Q: What chemical problem does this site pose for a binder?

A: The target, a bacterial DUF3291 domain-containing protein, presents aromatic rings among charged and polar side chains, many of them arginines and lysines. A binder has to cover the rings while accommodating neighbors that would otherwise be surrounded by water. All the structures and outcomes here are computed predictions, untested by experiment.

Q: The target sequence is: MEFHLAQINIGKMLAPIDSSVMAEFVANLDRINALAENSEGFVWRLKDDSNNATTIKVYNDDLIIVNMSVWEHPDYLFQYVYQSAHVEIFKRRKEWFERMSEMHMVLWYVPAGHKPSVNEAVEKLNFLRNNGETPLAFTFRKRFTAEEAASYNV

The starting design, a 78-residue minibinder, is: GLGALKAKEERVIKAIRKALKKLKKRLPKVEVTFKDNNVTLKNSKVDLNDEAARDMILKLEDLQDELDETEDDIKAAQ

Predicted complex (target, then binder):
């Protein structure tokens, strides 16, 4: 069975999405999302009718924003996050987002063609927070294969 | 206290400079800077199979997060 790599990250905005504080972040969303969509190994991203995820609410908190995507392999996501123009926005994240004390991103494998729901992703994030990195839920700090994830018994 | 936090800040900055030196030695063509307590890694292509280089990049992000946390703690202590 072929597998793809899903990721979600969450951020708590310093101010409402339509505030002056967030204006430069918002001004870059279309460009950064297009960059992801044109990156090697990109499969899918969570979005609404406005071509981004800024209206998708989780944790019943209007200041929480999510970013979820699926990639053919973790290496392609790594390249997008750390080795593309995305880095310019990523390095400036403290201008727009609170520093979070809990794990706020997670990676997991999904069958090819699966588009994960937000509920699925939140469950994976909670699993990571409760258990640390395993083949079922991890970060870039540990490398796991899709085979390891498929054969892992909790 | 504030003195211990400033000493920690100095140690983290030193660790960042050391990690940058290692990364530049591994990847001589990489464009990376450390200015105003911020590491900037520009659009540098890294061989996806070079695990050591990838680990060095992740180490720099960890150190940047630690520096940010220490500076927040210093601000809170003032």
């Amino acid at each position: 069975m072929e597998f793809h790599l899903a990721q979600i990250n969450i951020g708590k905005m310093l101010a409402p999405i339509d505030s002056s504080v967030m204006a430069e972040f918002v001004a870059n969303l279309d460009r950064i999302n297009a960059l992801a969509e044109n990156s090697e190994g990109f499969v899918w991203r969570l979005k609404d009718d406005s071509n981004n995820a800024t209206t998708i609410k989780v944790y019943n908190d209007d200041l929480i924003i999510v970013n979820m995507s699926v990639w053919e392999h973790p290496d392609y996501l790594f390249q997008y996050v750390y080795q593309s123009a995305h880095v310019e926005i990523f390095k400036r994240r403290k201008e727009w987002f609170e520093r979070m004390s809990e794990m706020h991103m997670v990676l997991w494998y999904v069958p090819a063609g699966h588009k994960p729901s937000v509920n699925e992703a939140v469950e994976k994030l909670n699993f990571l927070r409760n258990n640390g990195e395993t083949p079922l839920a991890f970060t870039f700090r540990k490398r796991f294969t899709a085979e390891e994830a498929a054969s892992y018994n909790v | 206290g504030l003195g211990a936090l400033k000493a920690k800040e100095e140690r983290v900055i030193k660790a960042i400079r050391k990690a940058l030196k290692k990364l530049k030695k591994r990847l001589p063509k990489v464009e990376v800077t450390f200015k105003d307590n911020n590491v900037t890694l520009k659009n540098s292509k890294v061989d996806l199979n070079d695990e050591a280089a990838r680990d060095m990049i992740l180490k720099l992000e960890d150190l940047q997060d630690e520096l940010d946390e220490t500076e927040d703690d210093i601000k809170a202590a003032q």

With that as the working design, what does K to G at position 29 do?

A: Computed binding stays about level, so the substitution is not kept. This binder loop position makes no lasting contact with the target as either lysine or glycine.

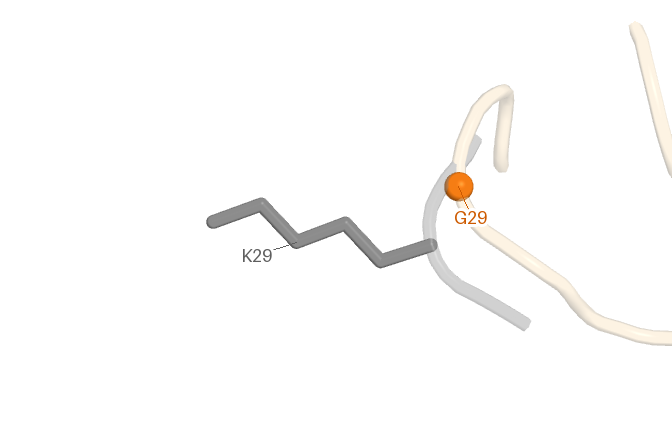
K to G at position 29, with no target residue near enough to draw; close-ups show the old side chain in gray, the new one in orange and target residues in blue. These views use one predicted model apiece and draw its polar contacts as dashes; only those that persist from model to model count as bonds in the text.

Q: What about T to Q at position 40?

A: Predicted affinity hardly moves, and threonine stays. T40, on the binder's second strand, rests against target K91, whereas glutamine finds no steady partner. That contact seems to count for little.

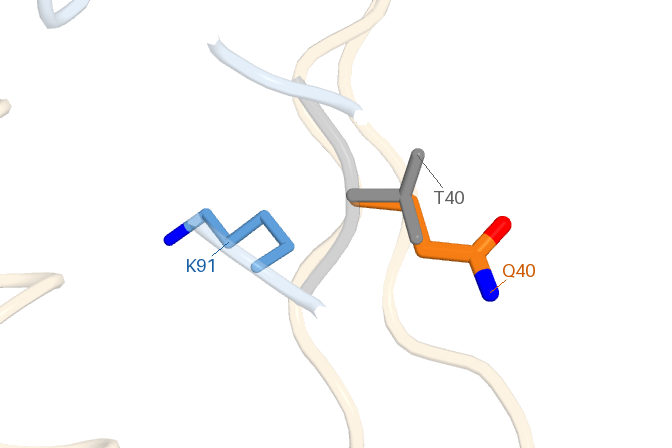
T to Q at position 40, with target K91.

Q: And D to E at position 65?

A: The modelled interaction is about as strong as before, so aspartate remains. From the binder's second helix, either acid forms a salt bridge with target R93, suggesting that the pairing tolerates an extra methylene.

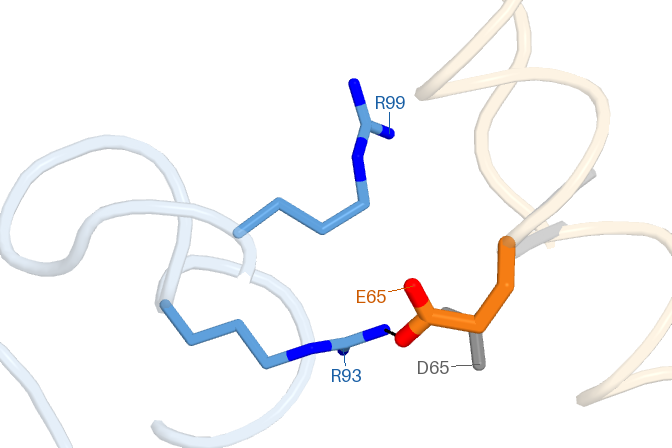
D to E at position 65, with target R93 and R99.

Q: How does L to E at position 58 fare?

A: It is expected to reduce affinity and is dropped. L58, also on the binder's second helix, nestles against target F78, Y82 and F140. The glutamate variant cannot be placed reliably on the target, so its contacts are unknown, but burying a charge among those rings is probably costly.

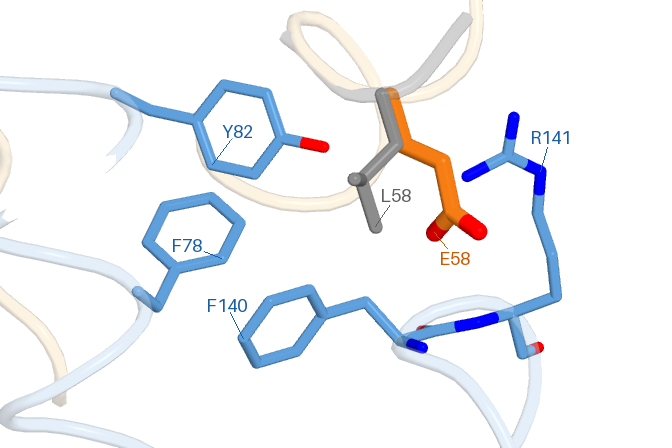
L to E at position 58, overlaid on the working design's pose, with target F78, Y82, F140 and R141.

Q: What comes of A to K at position 76?

A: There is no appreciable predicted change, and alanine stays. Neither residue engages the target from this spot near the end of the binder's second helix.

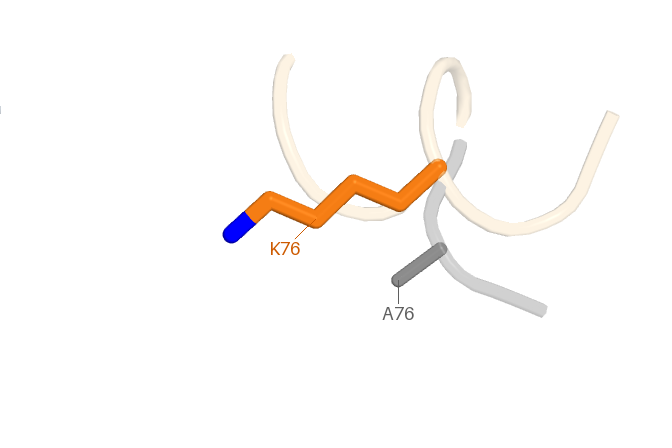
A to K at position 76, with no target residue near enough to draw.

Q: What about R to Q at position 54?

A: Computed binding goes up sharply, and this becomes the working design. On the binder's second helix, arginine lies against target F78 and forms a salt bridge with target D75, but also brings its positive charge close to target R143. Glutamine keeps the ring contact and hydrogen-bonds to both charged residues. Its neutral amide can donate to an acid and accept from an arginine, so it plausibly satisfies both without repulsion.

Elsewhere, binder V39 and S44 gain backbone hydrogen bonds to target K91 and Q83, respectively, and binder D55 pairs with target R143. The hydrogen bond from binder N38 to target K94 disappears, as does some packing on target Y82 and F90.

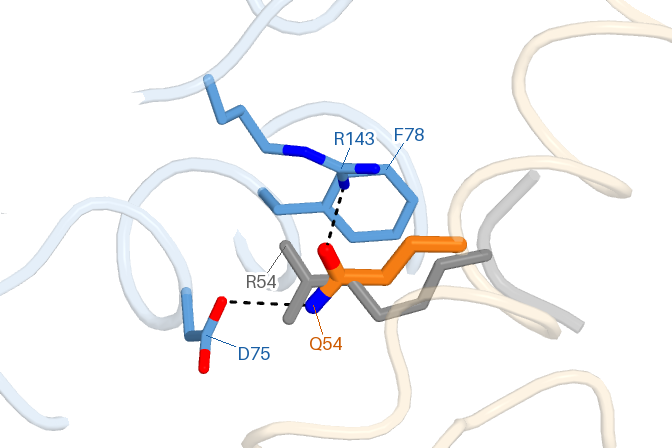
R to Q at position 54, with target D75, F78 and R143.

Q: What happens with L to Y at position 48 together with D to W at position 62?

A: The pair gives a large predicted loss, and neither is kept. In the working design, binder loop residue L48 touches target D75, Y76 and Q79, while binder D62, on the second helix, forms a salt bridge with target R141. The variant has no dependable bound structure. The bulky rings may not fit, and tryptophan cannot replace the charge, but this trial does not separate the two effects.

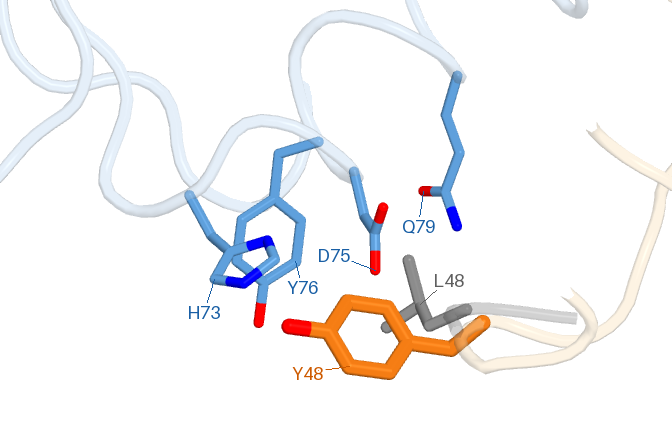
L to Y at position 48, with target H73, D75, Y76 and Q79.

Q: And Q to T at position 54 with D to P at position 65?

A: The modelled interaction gets much weaker, so both are discarded. How this variant would sit on the target is uncertain. Threonine may be too short to link target D75 and R143, while proline removes the charge that pairs with target R93 and tends to disrupt helices. Either or both could be responsible.

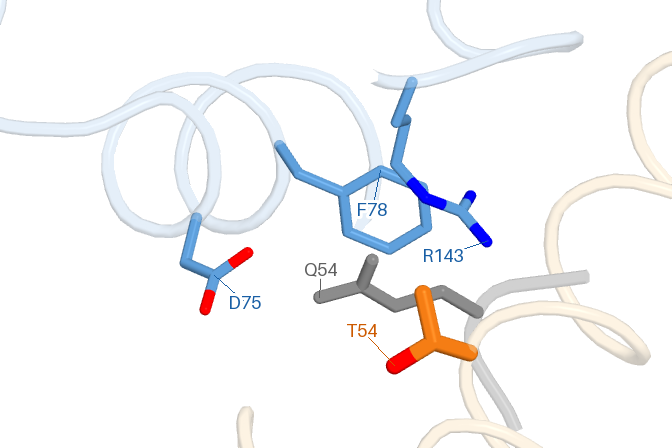
Q to T at position 54, with target D75, F78 and R143.

Q: What does L to A at position 48 do?

A: Computed binding goes down steeply, and leucine stays. Alanine still touches target D75 but no longer reaches target Y76 or Q79, and binder E51 loses its contact with target R143. The loop apparently needs more nonpolar bulk here than a methyl group supplies.

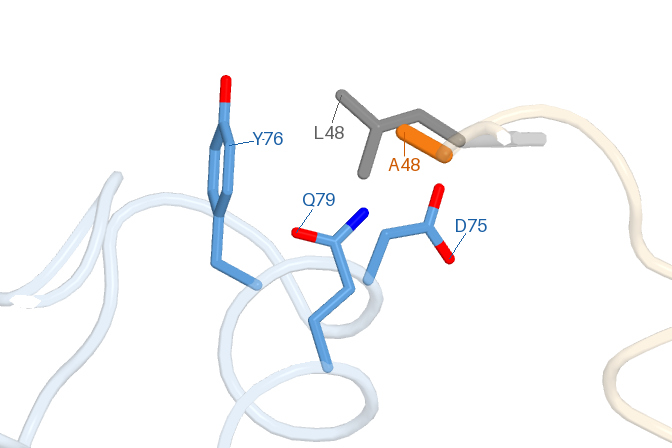
L to A at position 48, with target D75, Y76 and Q79.

Q: How about Q to S at position 54?

A: That is a predicted loss, so glutamine remains. Serine keeps the contact with target F78 and the hydrogen bond to target R143, but lacks the one to target D75. The nearby loop also changes partners: binder L48 trades target Y76 and Q79 for target P74, and binder D47 approaches the similarly charged target D75. Serine seems too short to serve both sides.

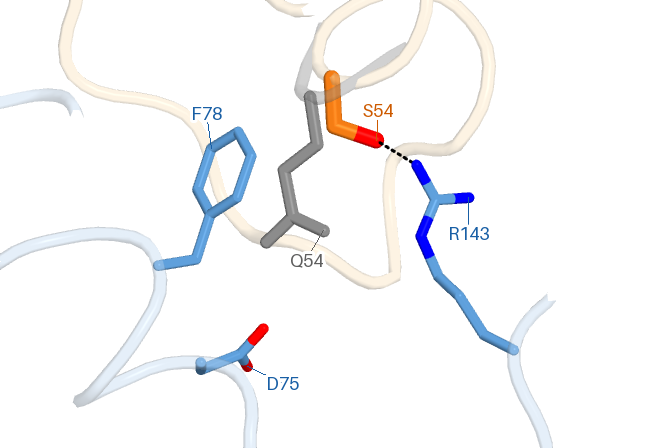
Q to S at position 54, with target D75, F78 and R143.

Q: And Q to D at position 54?

A: It is expected to reduce affinity greatly and is not adopted. Aspartate still meets target F78 and forms a salt bridge with target R143, but it puts a negative charge beside target D75. This mirrors the starting arginine: either charge attracts one neighbor and presumably repels the other.

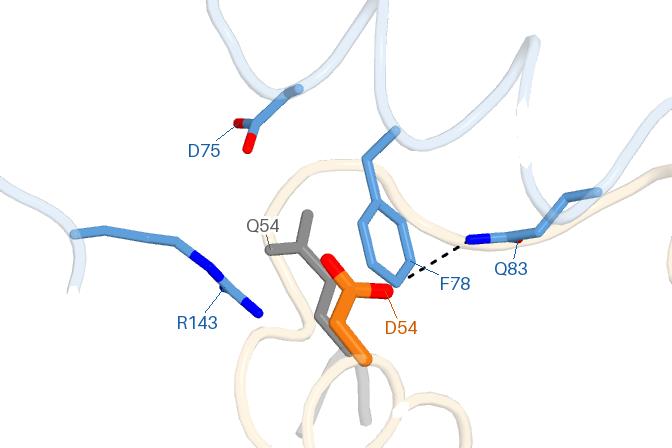
Q to D at position 54, with target D75, F78, Q83 and R143.

Q: What follows from L to Y at position 58?

A: Predicted affinity falls a long way, and the working design keeps leucine. That leucine contacts target F78, Y82, F140 and R141, whereas the tyrosine variant settles into no trustworthy arrangement. Taken with the glutamate trial, this suggests a snug nonpolar space that suits neither a charge nor a large ring bearing a hydroxyl.

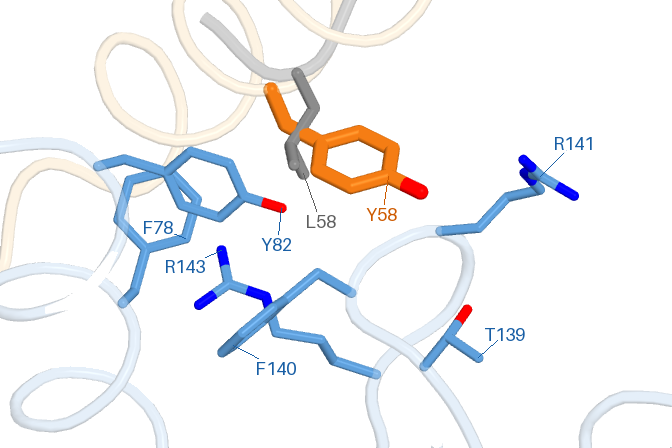
L to Y at position 58, with target residues including F78, Y82, F140 and R141.

Q: What about E to H at position 51 with L to V at position 60?

A: The modelled interaction gets stronger, and both substitutions are carried forward. Both lie on the binder's second helix. At position 51, glutamate only leans against target R143; histidine does so too and adds a hydrogen bond to target D75. Position 60 has no stable target contact before or after, and binder L48 lets go of target Q79. The new hydrogen bond is a plausible explanation, but neither substitution appears alone, so the credit cannot be assigned.

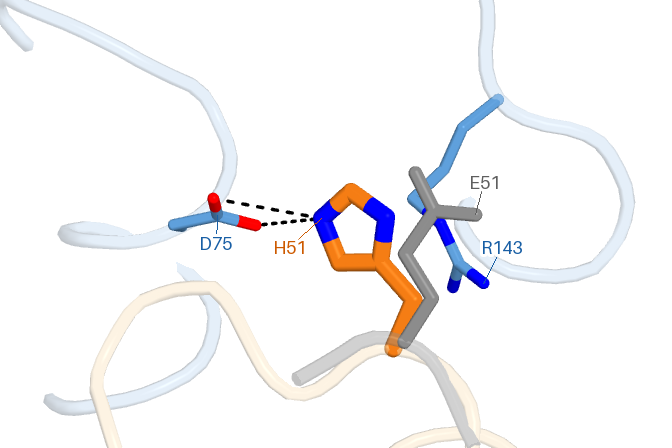
E to H at position 51, with target D75 and R143.

Q: How does K to M at position 45 fare?

A: Computed binding is essentially unchanged, so lysine stays. From the binder's loop, lysine touches target Q79, and methionine touches target Q83 as well, to no evident benefit.

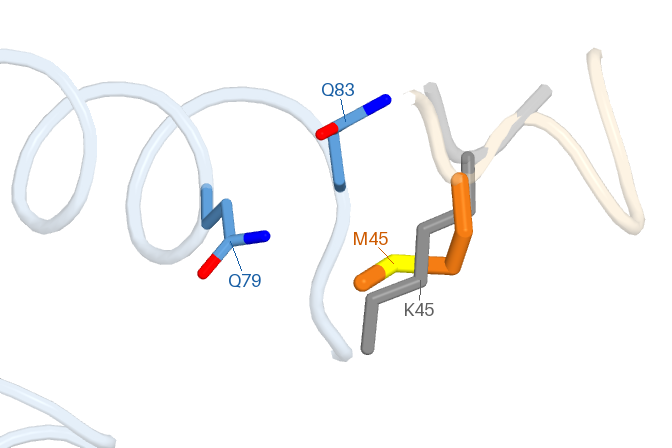
K to M at position 45, with target Q79 and Q83.

Q: And S to V at position 44?

A: It is expected to enhance affinity and joins the working design. In the same loop, serine has a backbone hydrogen bond to target Q83, while valine packs against that residue instead. Binder I57 also regains contact with target Y82. The added packing may outweigh the lost hydrogen bond.

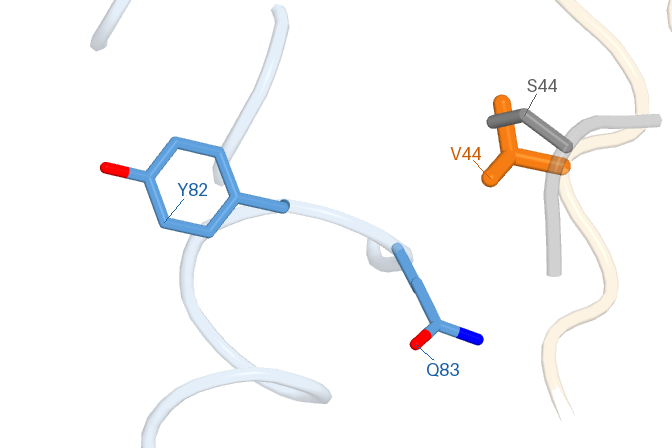
S to V at position 44, with target Y82 and Q83.

Q: What comes of Q to V at position 54 with D to W at position 62?

A: The result is a large predicted loss, and neither substitution is kept. In the working design, binder Q54 rests on target F78 and hydrogen-bonds to target D75 and R143, while binder D62 pairs with target R141. The variant's placement is too uncertain to show its contacts, but a valine side chain cannot make those hydrogen bonds, nor can tryptophan form that salt bridge. Either change, or both, could account for the drop.

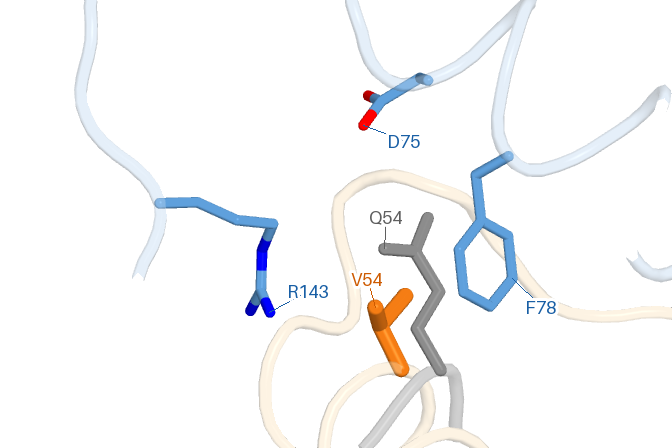
Q to V at position 54, with target D75, F78 and R143.

Q: Which design comes out best overall?

A: The one combining R to Q at position 54, E to H at position 51, L to V at position 60 and S to V at position 44. It shows a large predicted gain over the start, and its interface is modelled with confidence.

Its sequence is: GLGALKAKEERVIKAIRKALKKLKKRLPKVEVTFKDNNVTLKNVKVDLNDHAAQDMILKVEDLQDELDETEDDIKAAQ

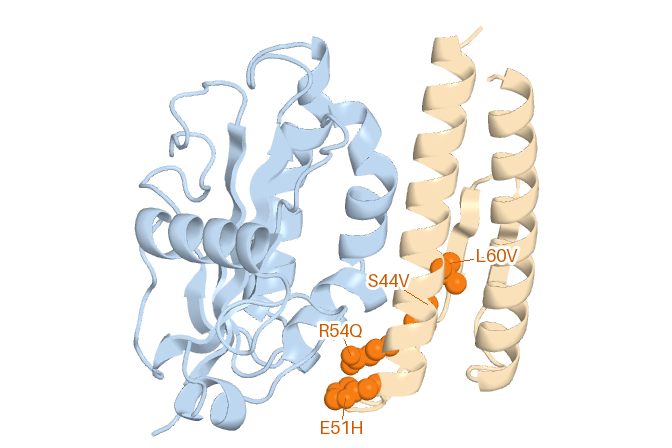
The whole final complex, with the target in pale blue, the binder in pale orange and side chains that differ from the start as orange spheres.

Q: So what does this target want from a binder?

A: The predictions favor a neutral side chain at binder position 54 that can hydrogen-bond to both target D75 and R143, as glutamine does. They favor leucine at position 58 against the target's aromatic cluster, leucine at 48 against target D75 and Y76, and valine at 44 against target Q83. Histidine at 51 is supported only in combination with valine at 60.

Along the second helix, binder D55, D62, D65, D68, E69 and D72 complement the target's arginines and K94, although their individual worth is not established. The things to avoid, according to the predictions, are either charge or a short side chain at position 54, an acid or a bulky ring at 58, and trimming 48 to alanine.